# Shaping a minibinder for a bacterial glycosyltransferase

The target is a bacterial protein of glycosyltransferase family 2, possibly a single domain of it.

Target sequence: MLNPKISIIIPVYNVEKYISQCLDSAINQSLKDIEIIIVDDCGSDNSMDIAYEYAKNDNRIKIIKNSQNMGLFLTRCEGIKSATGEYILNLDSDDFLDLRACEIAYNAIKDGGGGMI

The site combines an exposed strand with neighboring helices that offer hydrophobic side chains. The binder is a 75-residue miniprotein.

Starting design: MKPKEVIMLLKDGAVLVVTMEEPEIDEEEKRKAAEETVRFVDKIYGGKLTEEEKEKIRRYLLENGLFIRDYRVIR

Here is the predicted structure of the unmutated complex.
């Protein structure tokens, strides 16, 4: 019904060692009104098997797939195109977010830019 | 396509907000806007994009109408 406050874009390419920590940080955000868009860039490891398991257990997760390997920036752009959130946050699949990152960023933007740090 | 508000969390705790949209302008001006967007992206990548990578990005932006309109930093 309403758009999510933040769409988190997670491009995925051969990150099986890192993706669980990344996805844990996204699903456990203190800001709950989010969508999580995982973009499969056609890797060859177990990354997407892991991602699909997370999606089974969290209905905020959407998986889209590139038709071929496009590279990091263009994979992010595919996620941006699909996103419905008021704001779109890129999260690299080999990285993770602080638990309050989305909440703090959203509030800072809504306060007109004065509240971060 | 509606404007997209893309955020980046900077190391100093600031929030960079980038507005992306397809402007209502002619094709020559769109090509120039795509060039500006590619330069911005290259800057984010530390100036490390090859000319081949820049061309792929340029084509994608023109085909999909994703151009940087402006940005602002929230501290």
């Amino acid at each position: 019904m309403l758009n999510p406050k933040i769409s988190i874009i997670i491009p995925v390419y051969n990150v099986e060692k890192y993706i669980s920590q990344c996805l844990d940080s996204a699903i456990n955000q203190s800001l709950k009104d989010i969508e999580i868009i995982i973009v499969d860039d056609c890797g060859s490891d177990n990354s997407m098997d892991i991602a699909y398991e997370y999606a089974k257990n969290d209905n905020r997760i959407k998986i889209i797939k590139n038709s071929q390997n496009m590279g990091l920036f263009l994979t992010r752009c595919e996620g941006i195109k699909s996103a419905t959130g008021e704001y779109i946050l890129n999260l690299d699949s080999d990285d993770f977010l602080d638990l309050r990152a989305c909440e703090i960023a959203y509030n800072a933007i809504k306060d007109g830019g004065g509240g971060m740090i | 396509m509606k404007p997209k508000e893309v955020i980046m969390l900077l190391k100093d705790g600031a929030v960079l907000v980038v507005t992306m949209e397809e402007p209502e302008i002619d094709e020559e001006e769109k090509r120039k806007a795509a060039e500006e967007t590619v330069r911005f992206v290259d800057k984010i990548y530390g100036g490390k994009l090859t000319e081949e990578e820049k061309e792929k990005i340029r084509r994608y932006l023109l085909e999909n109408g994703l151009f940087i309109r402006d940005y602002r930093v929230i501290r």

At the start, the binder's first strand pairs with the target's backbone at I88. Its helices meet the target helix bearing F73, C77 and K81, while its sheet covers target A105 and I109. Nothing here is measured: structures and outcomes alike are computed predictions.

## Design 1

Q: In your opinion, does R to Y at position 72 push the binder's affinity up or down?

A: Neither direction, the prediction suggests. Binder R72, on the third strand, only grazes target I109. The tyrosine brushes I109 and G113 without settling against either, and the starting sequence remains the working design.

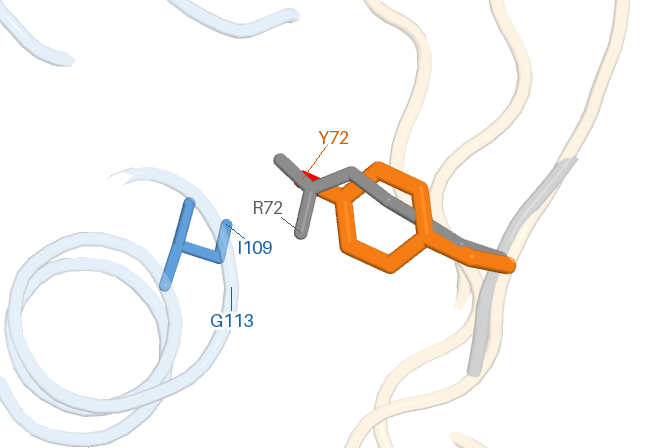
R to Y at position 72, with the old side chain gray, the new one orange, and target I109 and G113 blue. Only one of the repeated predictions is pictured each time, with dashes for its possible hydrogen bonds; the description keeps to bonds found in a majority of the models.

## Design 2

Q: What does L to Y at position 9 do to the strength of the complex?

A: Nothing notable, as modelled. Binder L9, on the first strand, rests against target L89. Tyrosine instead lies against target A101 and A105 and hydrogen bonds to their backbone, while binder V15 loses A105. The gains and losses may cancel, and the change is not kept.

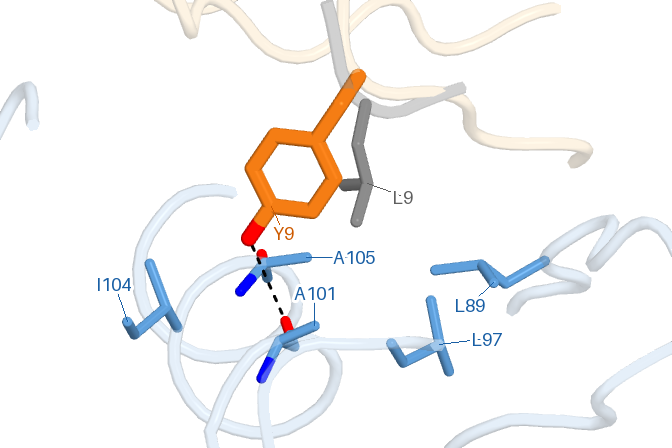
L to Y at position 9, with target L89, L97, A101, I104 and A105.

## Design 3

Q: Do D to H at position 12, V to N at 41, L to E at 66 and R to N at 75 compromise recognition of the target?

A: Yes, predicted recognition suffers badly, and no reliable bound arrangement emerges. Binder loop residues D12 and R75 have little or no contact to lose, but V41 in the first helix meets target F73, and loop residue L66 meets target C77 and K81. Making those hydrophobic contacts polar is a plausible cause, though no change is tested alone.

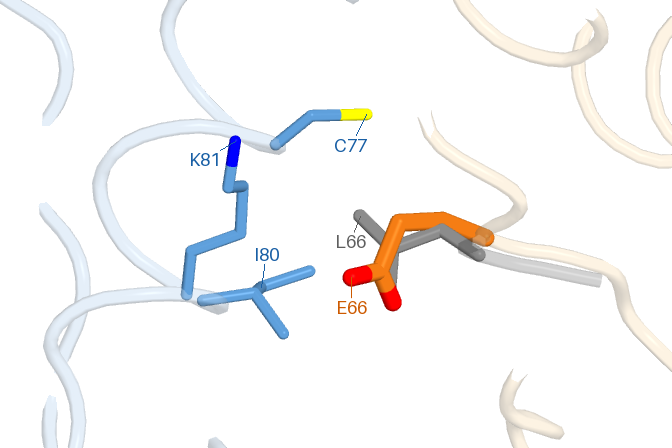
L to E at position 66, with target C77, I80 and K81.

## Design 4

Q: Would swapping the working design for one with K to L at position 56 improve our hit?

A: No, it is predicted to be a lateral move. Lysine and leucine alike only skim target L74 from the binder's second helix, so the more hydrophobic side chain finds little to cover. K56 stays.

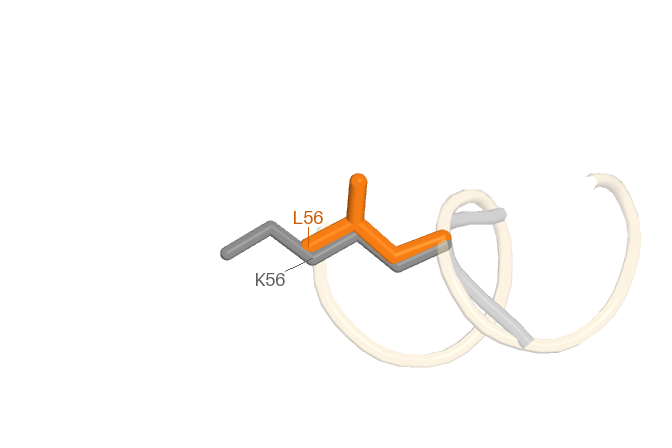
K to L at position 56, with no target residue near enough to draw.

## Design 5

Q: Would K to R at position 4, M to N at 8, V to L at 15 and K to R at 56 be a gain or a loss for binding?

A: A predicted gain, and this becomes the working design. On the binder's first strand, K4 hydrogen bonds to the backbone of target I80, K81 and A83; R4 bonds to that of A83 and G85, still touching I80 and I88. Binder N8 adds a hydrogen bond to target N90, where M8 has no lasting contact. On the second strand, L15 keeps target A105 but gives up I109, and on the second helix R56 remains marginal.

Elsewhere, binder I7 gains a backbone bond with target N90 and trades Y87 for I88, binder Y45 reaches target L72, and binder I74 loses target A108. Longer strand pairing may explain the gain, but no single change can take the credit.

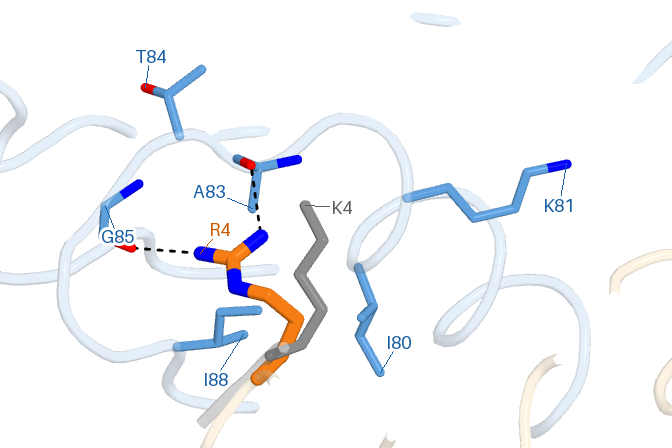
K to R at position 4, with target I80, K81, A83, G85 and I88.

## Design 6

Q: How do M to F at position 1, R to N at 4, V to I at 41 and R to F at 72 look for binding?

A: Very poor; predicted binding deteriorates sharply, and the binder cannot be placed with confidence. In the working design, M1 makes no stable contact, V41 meets target F73, and both arginines bond to target backbone, R72 at G113. Losing those long hydrogen bond donors could matter, as could crowding at F73.

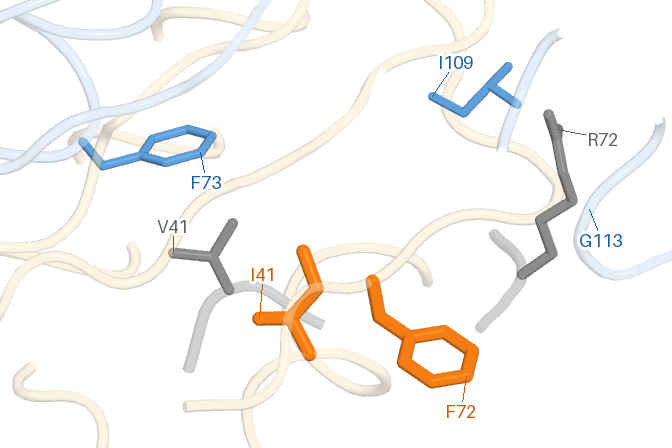
R to F at position 72 and V to I at 41, laid onto the earlier design's pose, with target F73, I109 and G113.

## Design 7

Q: Would you say N to D at position 8 pushes affinity up or down?

A: Far down, in the prediction, with no dependable complex. Binder N8 hydrogen bonds to target N90. Aspartate is nearly the same shape but carries a negative charge and lacks the amide's donor group, so the problem is probably chemistry rather than size.

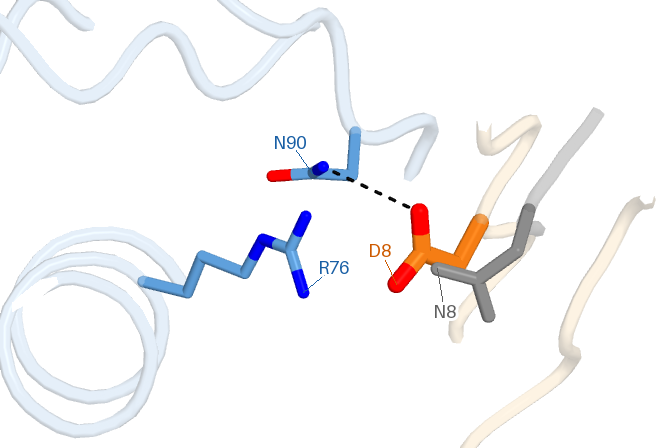
N to D at position 8, with target R76 and N90.

## Design 8

Q: What does E to P at position 27 do to the strength of the complex?

A: It strengthens the modelled complex, and P27 joins the working design. Neither residue holds a contact with the target, and binder R4 even loses its packing against target I80, so contacts do not explain the gain. Proline may steady the beginning of the binder's first helix.

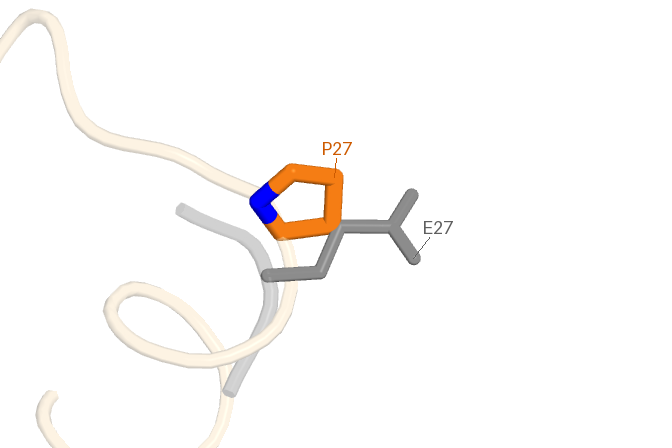
E to P at position 27, with no target residue within drawing range.

## Design 9

Q: Do E to W at position 5, V to I at 17, M to K at 20 and L to E at 61 compromise recognition?

A: Yes, computed recognition is severely compromised, leaving the binder's placement uncertain. Beforehand, binder E5 lies against target Y87 and pairs with I88, and binder V17 meets target I109. Binder M20 and L61 both lightly touch target F73. Charges so near that hydrophobic patch might disturb the interface or the fold, but the causes cannot be separated.

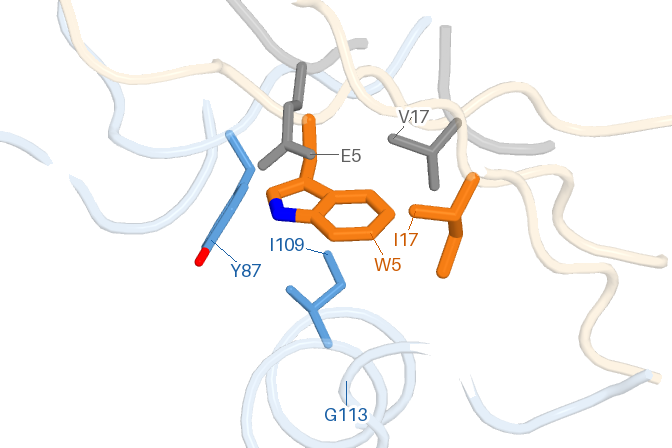
E to W at position 5 and V to I at 17, with target Y87, I109 and G113.

## Design 10

Q: Would adopting E to T at position 5, L to A at 15, V to K at 17 and V to M at 73 improve our hit?

A: No, a large setback is predicted. Binder T5 preserves the contacts of E5, and binder position 73 stays out of the interface. However, the small A15 loses target A105, and the charged K17 loses target I109, as does binder I74. Although binder R4 regains target I80, uncovering that hydrophobic helix face likely costs more.

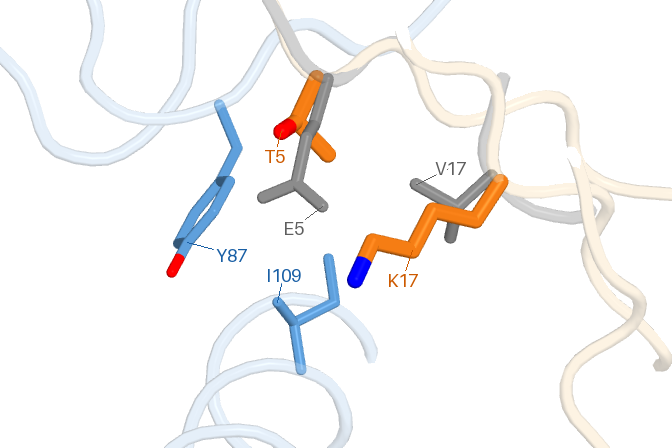
E to T at position 5 and V to K at 17, with target Y87 and I109.

## Design 11

Q: Would R to H at position 4, I to L at 7, N to V at 8 and I to N at 74 be a gain or a loss for binding?

A: A heavy predicted loss, with no trustworthy structure to inspect. Binder R4, I7 and N8 fasten the first strand to the target from A83 to N90, and binder I74 covers target I109 and G113. Valine cannot supply a side-chain hydrogen bond and asparagine suits a hydrophobic patch poorly, though any of the changes could contribute.

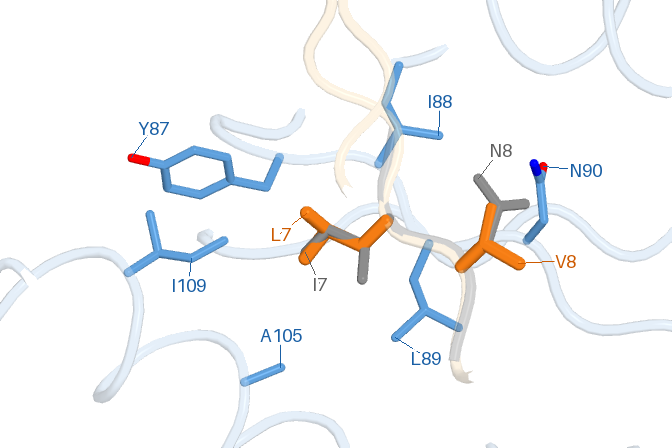
I to L at position 7 and N to V at 8, with target Y87 through N90, A105 and I109.

## Design 12

Q: How does Y to A at position 60 look for binding?

A: Poor; binding is expected to deteriorate. From the binder's second helix, Y60 spreads across target M70, L74, C77 and E78 and hydrogen bonds to E78. Alanine reaches only L74. Binder Y45, I57 and N64 also lose packing, and new contacts around target I80 and K81 apparently fail to make up for the missing ring.

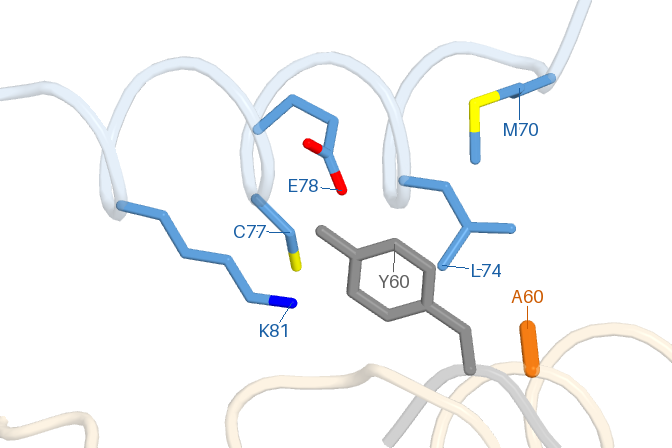
Y to A at position 60, with target M70, L74, C77, E78 and K81.

## Design 13

Q: In your view, do N to S at position 8, V to M at 41, I to Y at 57 and Y to F at 60 push affinity up or down?

A: Steeply down, as computed. On the binder's helices, M41 still meets target F73, Y57 still meets F73 and L74, and F60 retains the ring's packing. But F60 has no hydroxyl to bond with target E78, and binder S8 scarcely reaches target N90. The lost hydrogen bonds are reasonable suspects, though added bulk may also count.

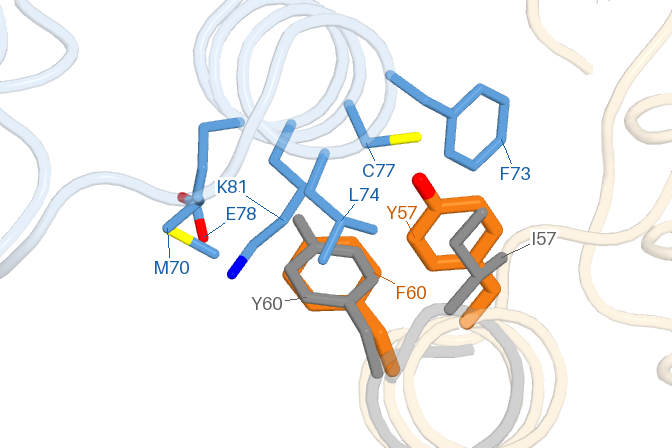
Y to F at position 60 and I to Y at 57, with target M70, F73, L74, C77 and E78.

## Design 14

Q: What does R to T at position 4 do to the strength of the complex?

A: It is predicted to weaken it. Binder T4 still touches target I88 but loses arginine's hydrogen bonds to the backbone of target A83 and G85. Threonine is presumably too short to reach that loop.

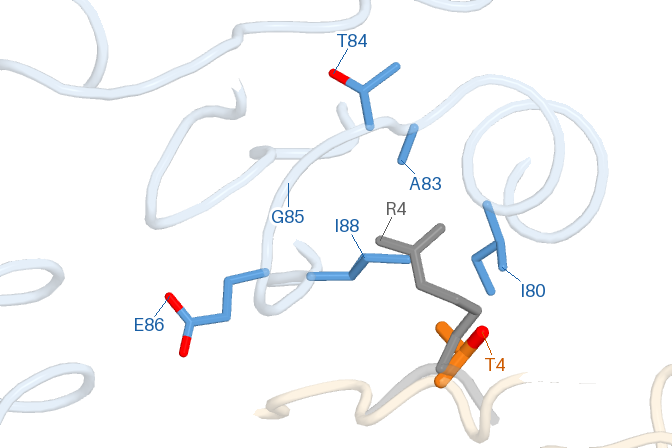
R to T at position 4, with target I80, A83, G85 and I88.

## Design 15

Q: Does R to V at position 56 compromise recognition of the target?

A: Yes, modelled recognition is compromised. Both residues merely brush target L74, and binder L66 gains contact with target K81, so the contacts offer no explanation. Since leucine is tolerated here in design 4, valine's poorer fit to a helix is a likelier cause than lost charge.

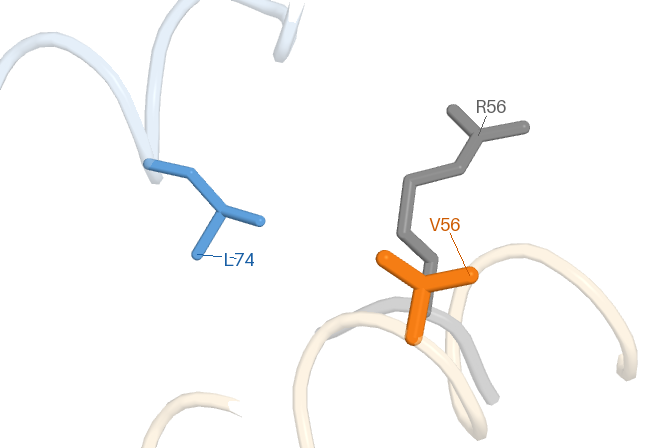
R to V at position 56, with target L74.

## Design 16

Q: Would swapping the working design for one with E to D at position 22 improve our hit?

A: Yes, an improvement is predicted, and D22 is carried forward. This binder loop position has no persistent target contact before or after, so the interface does not reveal why. The shorter side chain may suit the loop's shape.

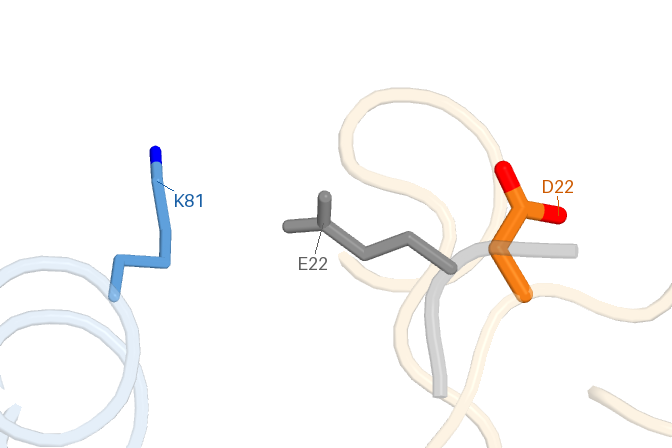
E to D at position 22, with target K81.

## Design 17

Q: Would E to I at position 5 be a gain or a loss for binding?

A: Neither one, by prediction, so E5 stays. Both binder residues lie against target Y87 and pair with I88 through the backbone, which probably explains the tolerance. Binder R4 shifts its bonding from target G85 to I80 and K81, and binder Y45 bonds to target R76, without net benefit.

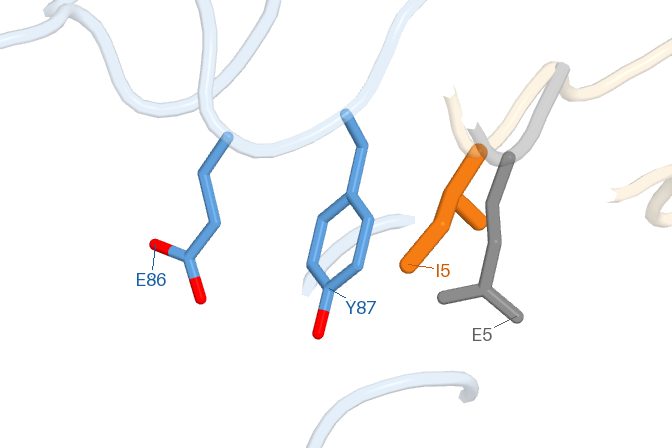
E to I at position 5, with target E86 and Y87.

## Design 18

Q: How do R to K at position 4, I to V at 7, N to E at 8 and I to V at 74 look for binding?

A: Poor; computed binding deteriorates. Binder K4 resumes its starting contacts and E8 still bonds to target N90, but V7 loses the backbone bond to N90 and packs against Y87 in place of I88. Binder V74 moves from target I109 to A108, binder L15 picks up I109, and binder Y45 loses target L72. Shorter strand pairing may be responsible, though no change is isolated.

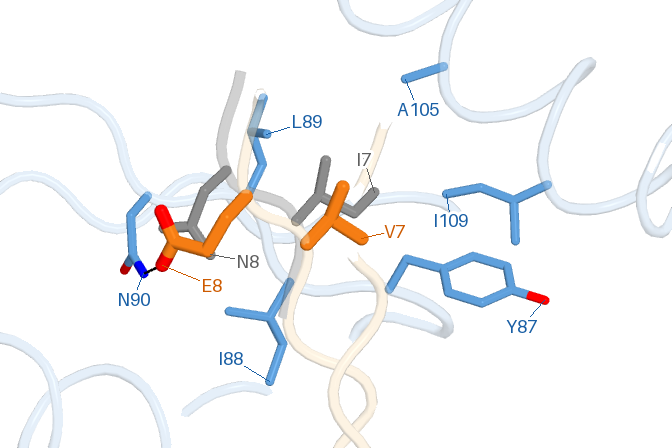
I to V at position 7 and N to E at 8, with target Y87 through N90, A105 and I109.

## What this target wants

The best overall is design 16, predicted to be far better than the start. It carries K to R at position 4, M to N at 8, V to L at 15, E to D at 22, E to P at 27 and K to R at 56.

Final design: MKPREVINLLKDGALLVVTMEDPEIDPEEKRKAAEETVRFVDKIYGGKLTEEEKERIRRYLLENGLFIRDYRVIR

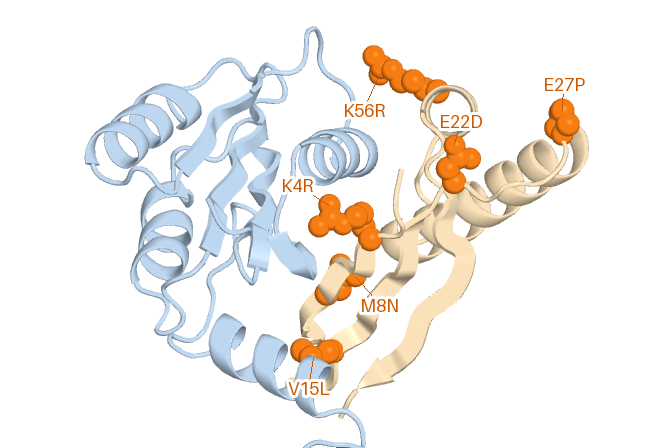
The final complex, with the target pale blue, the binder pale orange and side chains that differ from the start as orange spheres.

The predictions favor a binder strand paired with target I88 and N90, with a long hydrogen bond donor at binder position 4, isoleucine at 7 and a neutral amide at 8. Position 5 is more forgiving, accepting glutamate or isoleucine.

On either side, they favor hydrophobic cover: binder L15, V17 and I74 over target A105 and I109, and binder V41, Y45, I57 and L66 along the target helix from L72 to K81. Binder Y60 gives that helix both a broad ring and a hydroxyl for target E78. Away from the contacts, binder D22 and P27 each help.

The predictions argue against threonine at binder position 4, aspartate at 8, valine at 56 and alanine at 60. Less directly, the combined changes warn against putting polar or very small side chains into the hydrophobic cover.